# Designing a Minibinder Against Immunity Protein 42

Target, Immunity protein 42 from Ruminococcus (possibly one domain of it): MFIGDVNYPCDFGFFIERIPEWEDDTIKNGFMFMMMNSELYPQNVRTTTLSTELYDLLAENSALKKPVIDKEIYRSDSETLFTTMAERTHGKDYDALYDLSFFIPFQEITDEGWNIFIISDGDNIKIMSGRWQDEKLLYHDEIEISAKKYFDTIAELEKFYDAF

Starting binder, a 63-residue minibinder: SKNYEEMTLEELEEELEEIRAKMKEPKAKLKEDPDDEEADEELDELIEEFEEVWDPYPKLFIQ

Structure prediction before any mutation:
């Protein structure tokens, strides 16, 4: 199933398939992609523990639930903005996980070598992807959507998770 | 195996439903005996088949 604006499915959303026949009382399994700017993350289909991923994604202090609002940083050009968020997250040496305020906690994406960062100017949301190469993150792509469209999508994702 | 990239969205959804129907028997066996290795292997094979069928689904959805 798709969660997001069906009129613009390539902008941002989630493709999720729960497999009830594979589940037990505790673990909910299936597949999940995040779509942004016509690319799927992770880029290869992977079996996913949906209950664990959605727990982390929808945690109260998750960057997915509470994007940082910072108008000054938001106005930066794309590479400067990405680098700022990447260095705050991993440090200047890219050797740790210091600050998760921008970092979308989607483990299957991270395991494939991608990081997804998110930031807001209050009215809009910018979501940016980068990939690990030679022990640092390289900016890859981004999408900007209205905060309303973004939070409508997150509310749908929460509703899907609540049915677990 | 079929070429799932050449299927319609409806055809893919039918294949996914058929695979899920096949999962019901090994799942019931594992509920009765969680150590049933044969049922566990059968379920793993069906999950792999489901994965192959589902892989093209997002691309077909946005066409």
């Amino acid at each position: 199933m798709f969660i997001g604006d069906v009129n613009y499915p390539c902008d941002f959303g989630f493709f999720i398939e729960r497999i009830p026949e594979w589940e037990d009382d505790t673990i909910k399994n299936g597949f999940m992609f995040m779509m942004m700017n016509s690319e799927l993350y992770p880029q290869n289909v992977r079996t996913t523990t949906l209950s664990t991923e959605l727990y982390d994604l929808l945690a109260e202090n998750s960057a997915l639930k509470k994007p940082v609002i910072d108008k000054e940083i938001y106005r930066s050009d794309s590479e400067t903005l990405f680098t700022t968020m990447a260095e705050r997250t991993h440090g200047k040496d890219y050797d740790a996980l210091y600050d998760l305020s921008f970092f979308i906690p989607f483990q299957e994406i991270t395991d494939e070598g991608w990081n997804i960062f998110i930031i807001s100017d209050g009215d809009n949301i910018k979501i940016m992807s980068g990939r690990w190469q030679d022990e640092k993150l390289l900016y890859h792509d981004e999408i900007e959507i209205s905060a309303k469209k973004y939070f409508d999508t997150i509310a749908e994702l929460e509703k899907f998770y609540d049915a677990f | 195996s079929k070429n799932y990239e050449e299927m319609t969205l409806e055809e893919l959804e039918e294949e996914l439903e058929e695979i899920r129907a096949k999962m019901k028997e090994p799942k019931a066996k594992l509920k009765e005996d969680p150590d049933d290795e044969e049922a566990d292997e059968e379920l793993d094979e069906l999950i792999e088949e489901f994965e192959e069928v589902w892989d093209p689904y997002p691309k077909l959805f946005i066409q």

## The site

The target offers a largely greasy surface. Strand residues F2, F15, F31, F33, M35 and L40 supply most of it, with E17 and R18 adding charge. Beside them, a loop runs through I19, P20, E21, W22 and E23, and V45 sits on another loop.

The binder meets this surface with two helices. On helix 1, R20, M23 and K27 gather around target E21, where R20 forms a salt bridge. Helix 2 runs from I47, against target W22, through F50, E51 and W54 to P58, F61 and I62 over the strands.

Both the structures and the effects described here are computed, not measured in a laboratory. Each variant is compared with the incumbent, the best design so far.

## Helix 2 and its far end

What happens when K27L on helix 1 is combined with I47L, P58M and F61Q on helix 2?

Result: the modelled interface deteriorates sharply, and the incumbent stays. Before, K27 packed on target E21, I47 on W22, P58 on F15, F33 and L40, and F61 on F2, P9 and F15. The variant has no reliable predicted placement, so its new contacts cannot be read. K27L removes a positive charge beside an acidic residue, which may contribute, but four changes came together and none can be singled out.

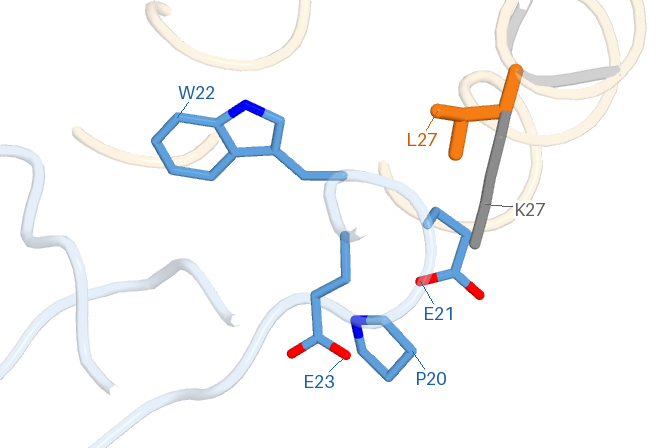
K27L laid onto the earlier design's pose, near target P20, E21, W22 and E23; the old side chain is gray, the new one orange and the target's residues blue. Each close-up shows one of several predicted models, with close polar atoms joined by dashes; the discussion ignores those that don't recur across predictions.

How does the far half of helix 2 respond to E51T, K59R and F61R together?

Result: this is a poorer predicted binder, and the incumbent stays. E51 had packed on target F31 and V45, and F61 on F2, P9 and F15, while K59 had no steady contact. Again the variant's pose is too uncertain to show what replaces them, so the contacts do not explain the loss or assign it to one change.

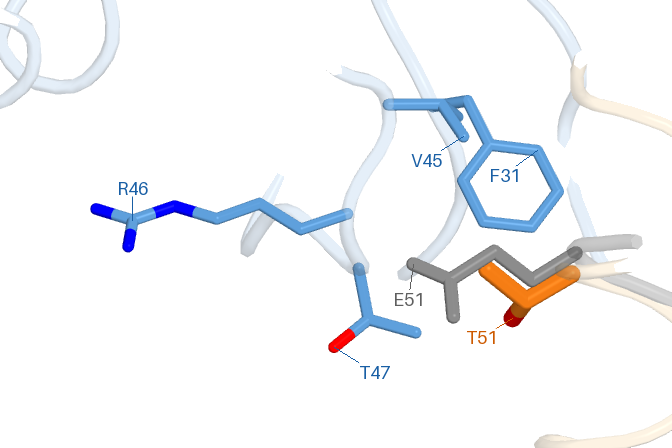
E51T, with target F31, V45, R46 and T47.

What if E51T and F61R are paired with W54F, in the middle of helix 2?

Result: the predicted effect is strongly positive, and all three changes carry forward. W54 had touched target F15, I16, E17, F31, F33 and V45; F54 keeps F15, E17, F31 and V45. T51 still packs on F31 but gives up V45, and R61 retains only F2. Nearby, I62 gains F2 and L40. A smaller ring may suit this aromatic surface better, though the previous variant shows only that E51T and F61R fail to help alongside K59R. The credit belongs to the set.

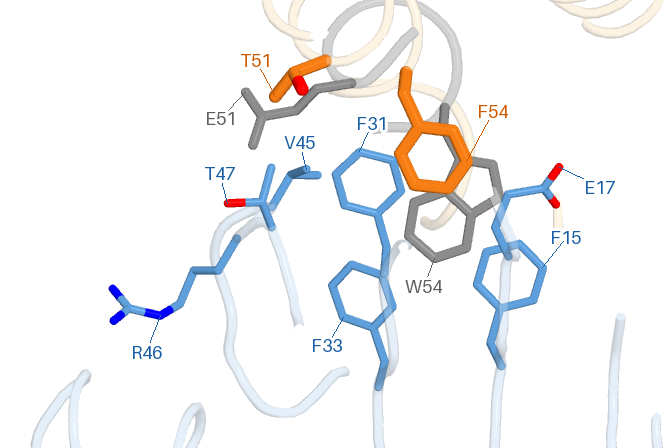
W54F and E51T, with target F15, E17, F31, F33, V45, R46 and T47.

D55 lies one position past F54 and only grazes target V45. What does D55M do?

Result: D55M is predicted to be highly deleterious, so D55 stays. M55 actually gains packing on V45, while neighbouring P58 loses its own contact there. The change swaps a negative charge for a greasy side chain, but the contacts do not explain so large a drop. More touching is not automatically better.

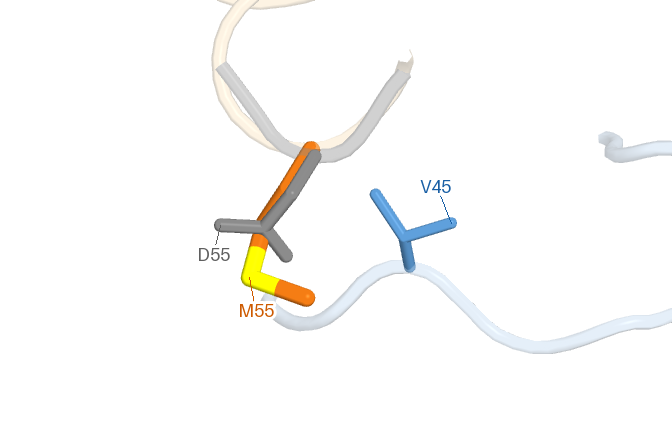
D55M, with target V45.

## From W22 to the strands

I47 sits near the start of helix 2, facing target I19 and W22. Can a polar side chain serve there, as in I47N?

Result: the variant strongly underperforms in silico, and I47 is kept. N47 forms a hydrogen bond to W22 and still packs on it, but contact with I19 is gone, and M23 on helix 1 also leaves I19. A likely reason is that a polar side chain is a poor substitute for a greasy one here, even with a hydrogen bond gained.

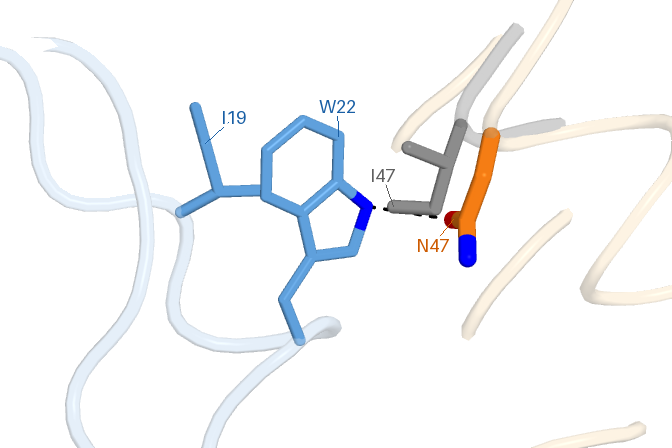
I47N, with target I19 and W22.

What follows from D55S, P58R and I62S, three changes along the far end of helix 2?

Result: the modelled interface becomes far worse, and the incumbent remains. P58 had packed on target F15, F33 and V45, and I62 on F2 and L40, with D55 barely in contact. No dependable pose emerges for the variant. Placing a charge and a small polar group among greasy residues plausibly hurts, but the three effects cannot be separated.

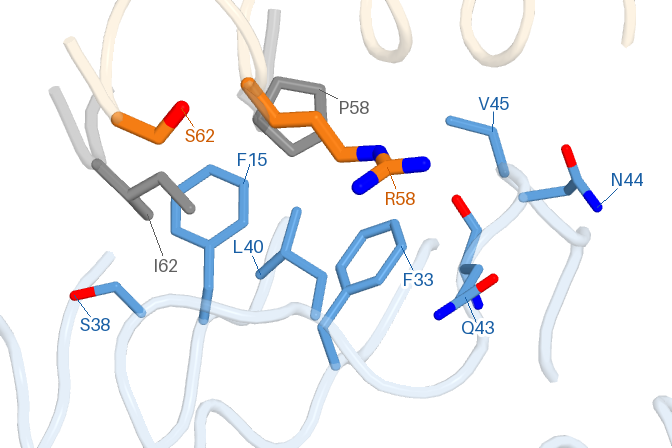
P58R and I62S laid onto the earlier design's pose, with target F15, F33, S38, L40, Q43, N44 and V45.

Now both helices change: R20A and K27R on helix 1, F50L and F54L on helix 2. How does the interface fare?

Result: the predicted effect is strongly negative, and nothing carries forward. R20 had bridged to target E21, and K27's side chain had bonded to the backbone of P20 and E23. F50 had packed on I19 and F31, and F54 on F15, E17, F31 and V45. The new arrangement cannot be read with confidence. Losing a charge opposite E21 and two aromatic rings may matter, but this variant isolates neither.

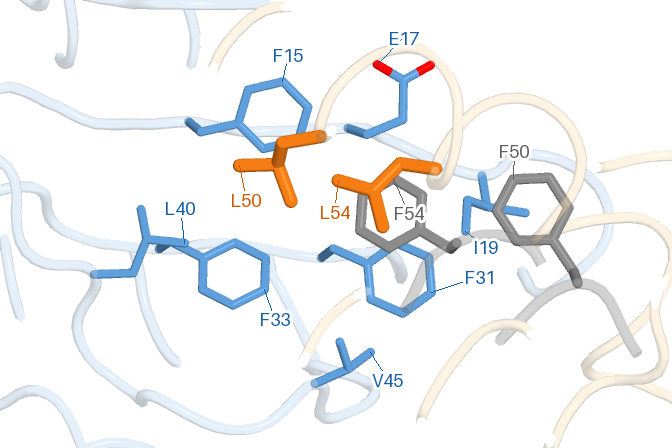
F54L and F50L, with target F15, E17, I19, F31, F33, L40 and V45.

## The I19 to W22 loop and F31

Leucine has the same size and greasiness as isoleucine, but branches differently. Does I47L work against I19 and W22?

Result: I47L is a much poorer predicted binder, and isoleucine stays. L47 still packs on target W22 but loses I19. Since size and polarity barely change, the likely issue is the shape of the side chain.

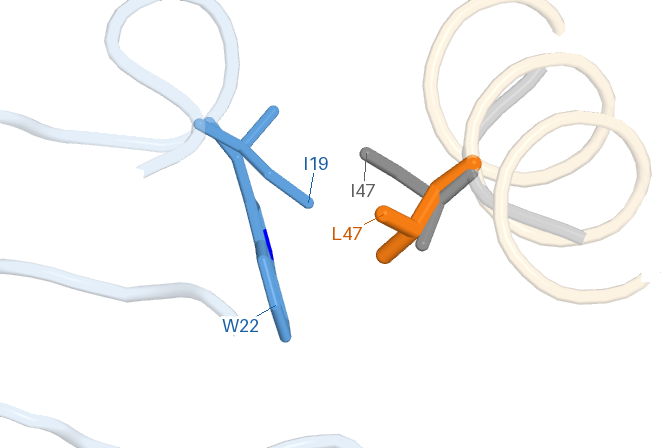
I47L, with target I19 and W22.

F50, midway along helix 2, packs on target I19 and F31. What does the added hydroxyl of F50Y do?

Result: the modelled interface improves, and F50Y joins the incumbent. Y50 keeps both greasy contacts and adds a hydrogen bond to target E17. On helix 1, R20 also gains packing on P20, and K24 on E21. This is a single change, so the gain is its own; the likely reason is that tyrosine keeps the ring while giving E17 a polar partner.

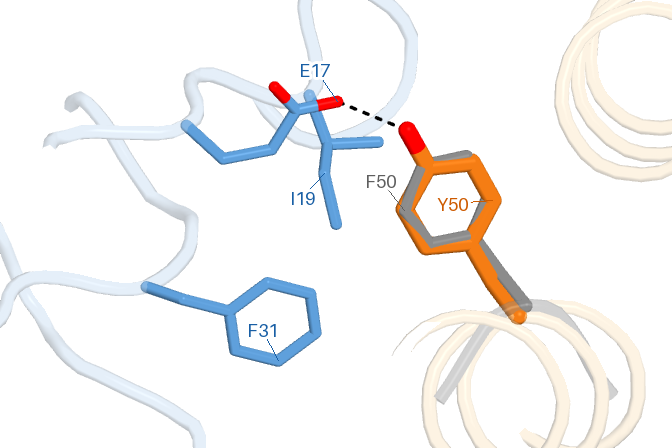
F50Y, with target E17, I19 and F31.

## Both helices, from W22 to L40

What do K31E on helix 1 and E41K, L43R and P58I on helix 2 do together?

Result: the four-change variant outperforms the incumbent in silico, and all four carry forward. Positions 31 and 41 have no steady target contact before or after. L43 had barely met target E21 and W22; R43 packs on W22. P58 had packed on F15 and F33, whereas I58 packs on F15 and L40. T51 and D55 gain V45, and R61 gains F15, while I47 loses I19. A greasy I58 plausibly suits the strands, but the benefit cannot be divided among the changes.

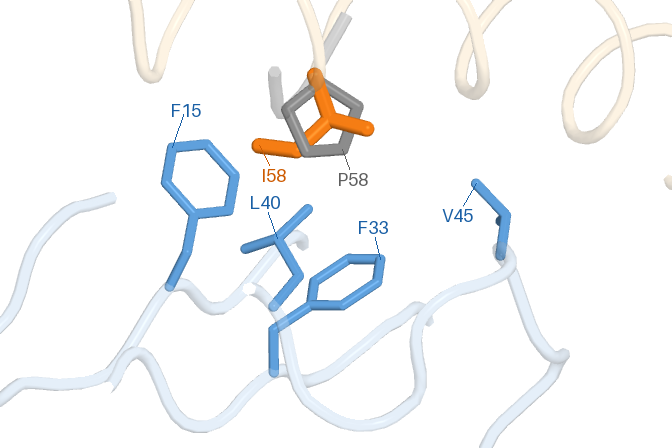
P58I, with target F15, F33, L40 and V45.

Can the interface absorb M23R on helix 1 with I47A and I62L on helix 2?

Result: the combination is predicted to be strongly deleterious, and the incumbent holds. M23 had packed on target I19 and E21, I47 on W22, and I62 on F2 and L40. None of the replacements has a trustworthy placement. Shrinking I47 to alanine probably removes greasy surface at W22, but the other changes may share the blame.

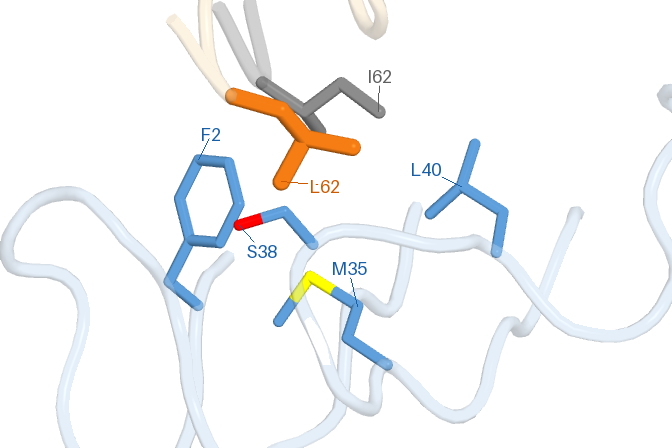
I62L, with target F2, M35, S38 and L40.

What if the charge at position 20 is reversed by R20E, alongside R43K and I47V?

Result: the predicted interface is far worse, and the incumbent is unchanged. R20 had paired with target E21, while R43 and I47 both packed on W22. The new contacts cannot be resolved. R20E sets negative against negative, so repulsion is a reasonable suspect, though not an isolated one.

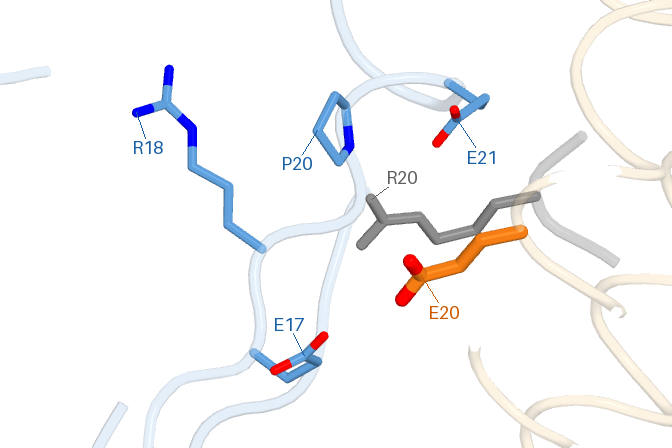
R20E, with target E17, R18, P20 and E21.

How do K27V on helix 1 and R43L and I62Y on helix 2 behave as a set?

Result: this variant underperforms by a wide margin, and it is set aside. K27 had bonded through its side chain to the backbone of target P20 and packed on E21; V27 hardly meets E21. R43 had packed on W22, which L43 only brushes. I62 had rested on F2 and L40; Y62 keeps L40 and reaches M35, S38 and E39, but leaves F2. R61 loses F15. The weakened contacts at W22 and E21 fit the result, without showing which change matters most.

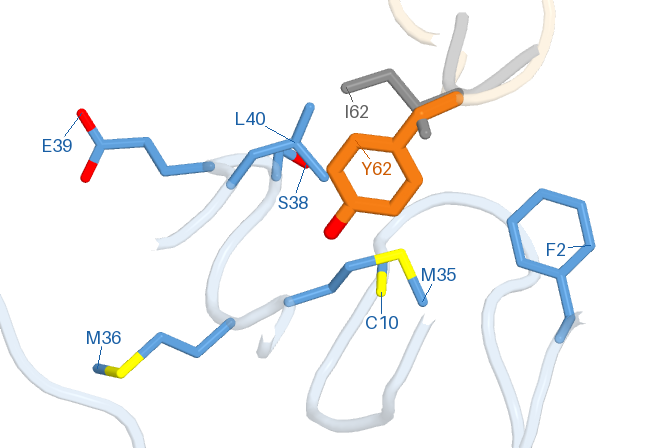
I62Y, with target F2, C10, M35, M36, S38, E39 and L40.

## The E21 and W22 loop

Would a large aromatic side chain at position 47, I47F, make better use of target W22?

Result: I47F is predicted to be highly deleterious, and I47 stays. I47 had packed on W22 alone; F47 reaches I19, W22 and F31. Elsewhere, R20 gains a side-chain bond to the backbone of R18 and I58 gains F33, but M23 loses I19 and R61 loses F15. The bulkier ring may disturb its surroundings; its wider contacts alone would not predict this drop.

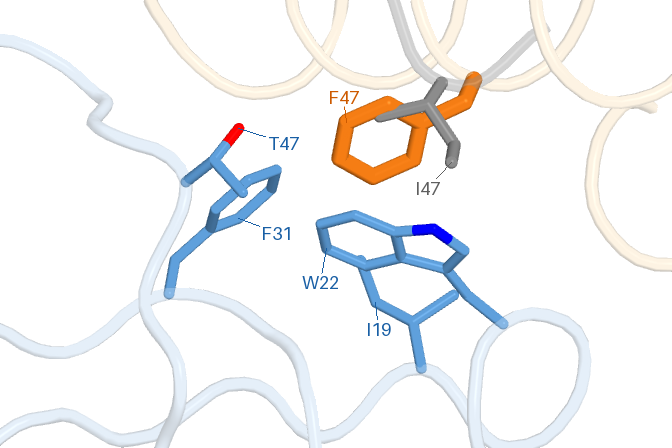
I47F, with target I19, W22, F31 and T47.

R20 on helix 1 pairs with target E21. Is a neutral, polar R20Q enough?

Result: the modelled interface deteriorates, though less severely than with I47F, and R20 is retained. Q20 keeps a hydrogen bond to E21 but loses the salt bridge and the packing. I58 gains F33 and R61 loses F15. The likely reason is the missing positive charge opposite an acidic residue.

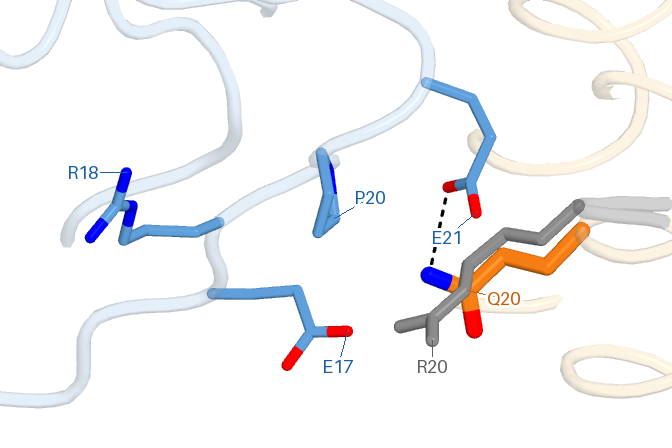
R20Q, with target E17, R18, P20 and E21.

## V45 and the neighbouring strands

What do K24R on helix 1, D35N in the loop between the helices, and T51A and D55E on helix 2 add up to?

Result: the set is predicted to be neutral, and the incumbent stays. K24 had barely met target E21; R24 forms a salt bridge with it. D35 and N35 both lack steady contact. T51 had packed on V45, while A51 packs on F31. E55 keeps D55's packing on V45 and adds a side-chain bond to its backbone. These added contacts bring no predicted net gain, and any opposing effects remain hidden.

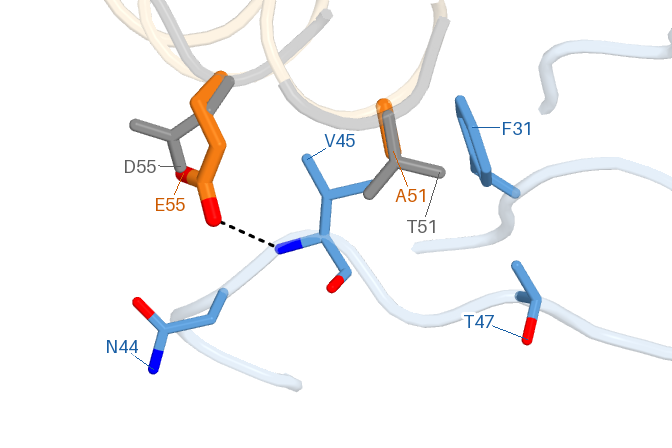
T51A and D55E, with target F31, N44, V45 and T47.

Finally, what happens with M23Y on helix 1, F54Q on helix 2 and Q63M at the chain's end?

Result: the predicted effect is strongly negative, and the incumbent stands. M23 had packed on target I19 and E21, F54 on F15, E17, F31, F33 and V45, and Q63 had barely met Y8. The variant's pose is unclear. Replacing an aromatic ring with a polar side chain amid greasy residues is a plausible cause, but it was not tested alone.

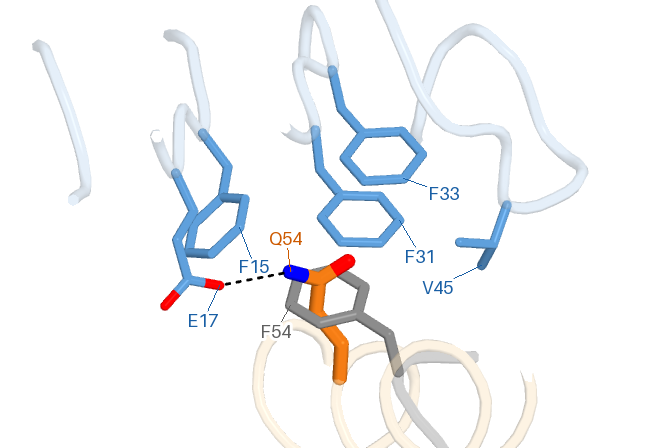
F54Q, with target F15, E17, F31, F33 and V45.

## The final design

The overall best is the variant that brought in K31E, E41K, L43R and P58I, on top of E51T, W54F, F61R and F50Y. It is a far better predicted binder than the starting design.

Final binder: SKNYEEMTLEELEEELEEIRAKMKEPKAKLEEDPDDEEADKERDELIEEYTEVFDPYIKLRIQ

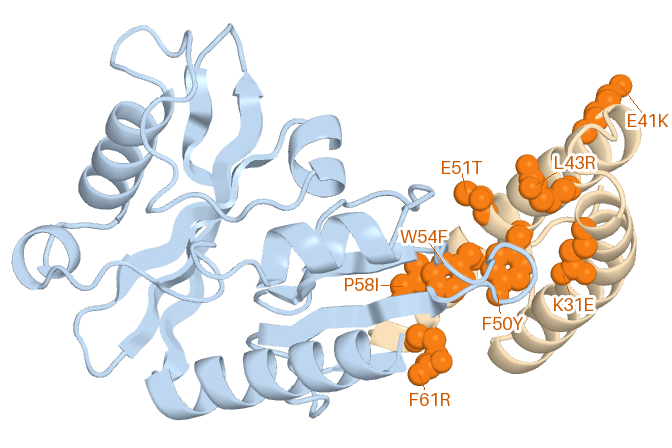
The whole final complex, with the target pale blue, the binder pale orange, and side chains that differ from the start shown as orange spheres.

## What this target wants from a binder

The predictions favor a positive charge at binder position 20, opposite target E21. R20Q alone is worse, and the sets containing R20A or R20E are far worse. K27 and M23 also serve this loop; every set that replaces either one fares far worse, but neither position was tested alone.

Position 47 calls for isoleucine against target W22. Asparagine, leucine and phenylalanine each cause a large predicted loss alone, and sets with alanine or valine also fail. Greasiness is not enough, and neither are extra contacts. Arginine at position 43 also packs on W22, within a successful set.

Position 50 favors tyrosine, whose ring packs on target I19 and F31 while its polar end meets E17. At position 54, phenylalanine suits the surface around F15, F31 and V45 as part of a successful set; sets with leucine or glutamine there do far worse.

Near the end of helix 2, isoleucine at 58 and 62 covers greasy residues including F15, F2 and L40. Evidence at both positions comes only from combined changes, as it does for T51 and R61. At position 55, keep an acidic side chain: methionine alone is far worse, while glutamate appears in a neutral set.

Above all, avoid removing the charge facing E21, reshaping I47, or putting polar groups among the greasy strands without a clear partner. Judge a change by its whole predicted effect, not by the contacts it adds.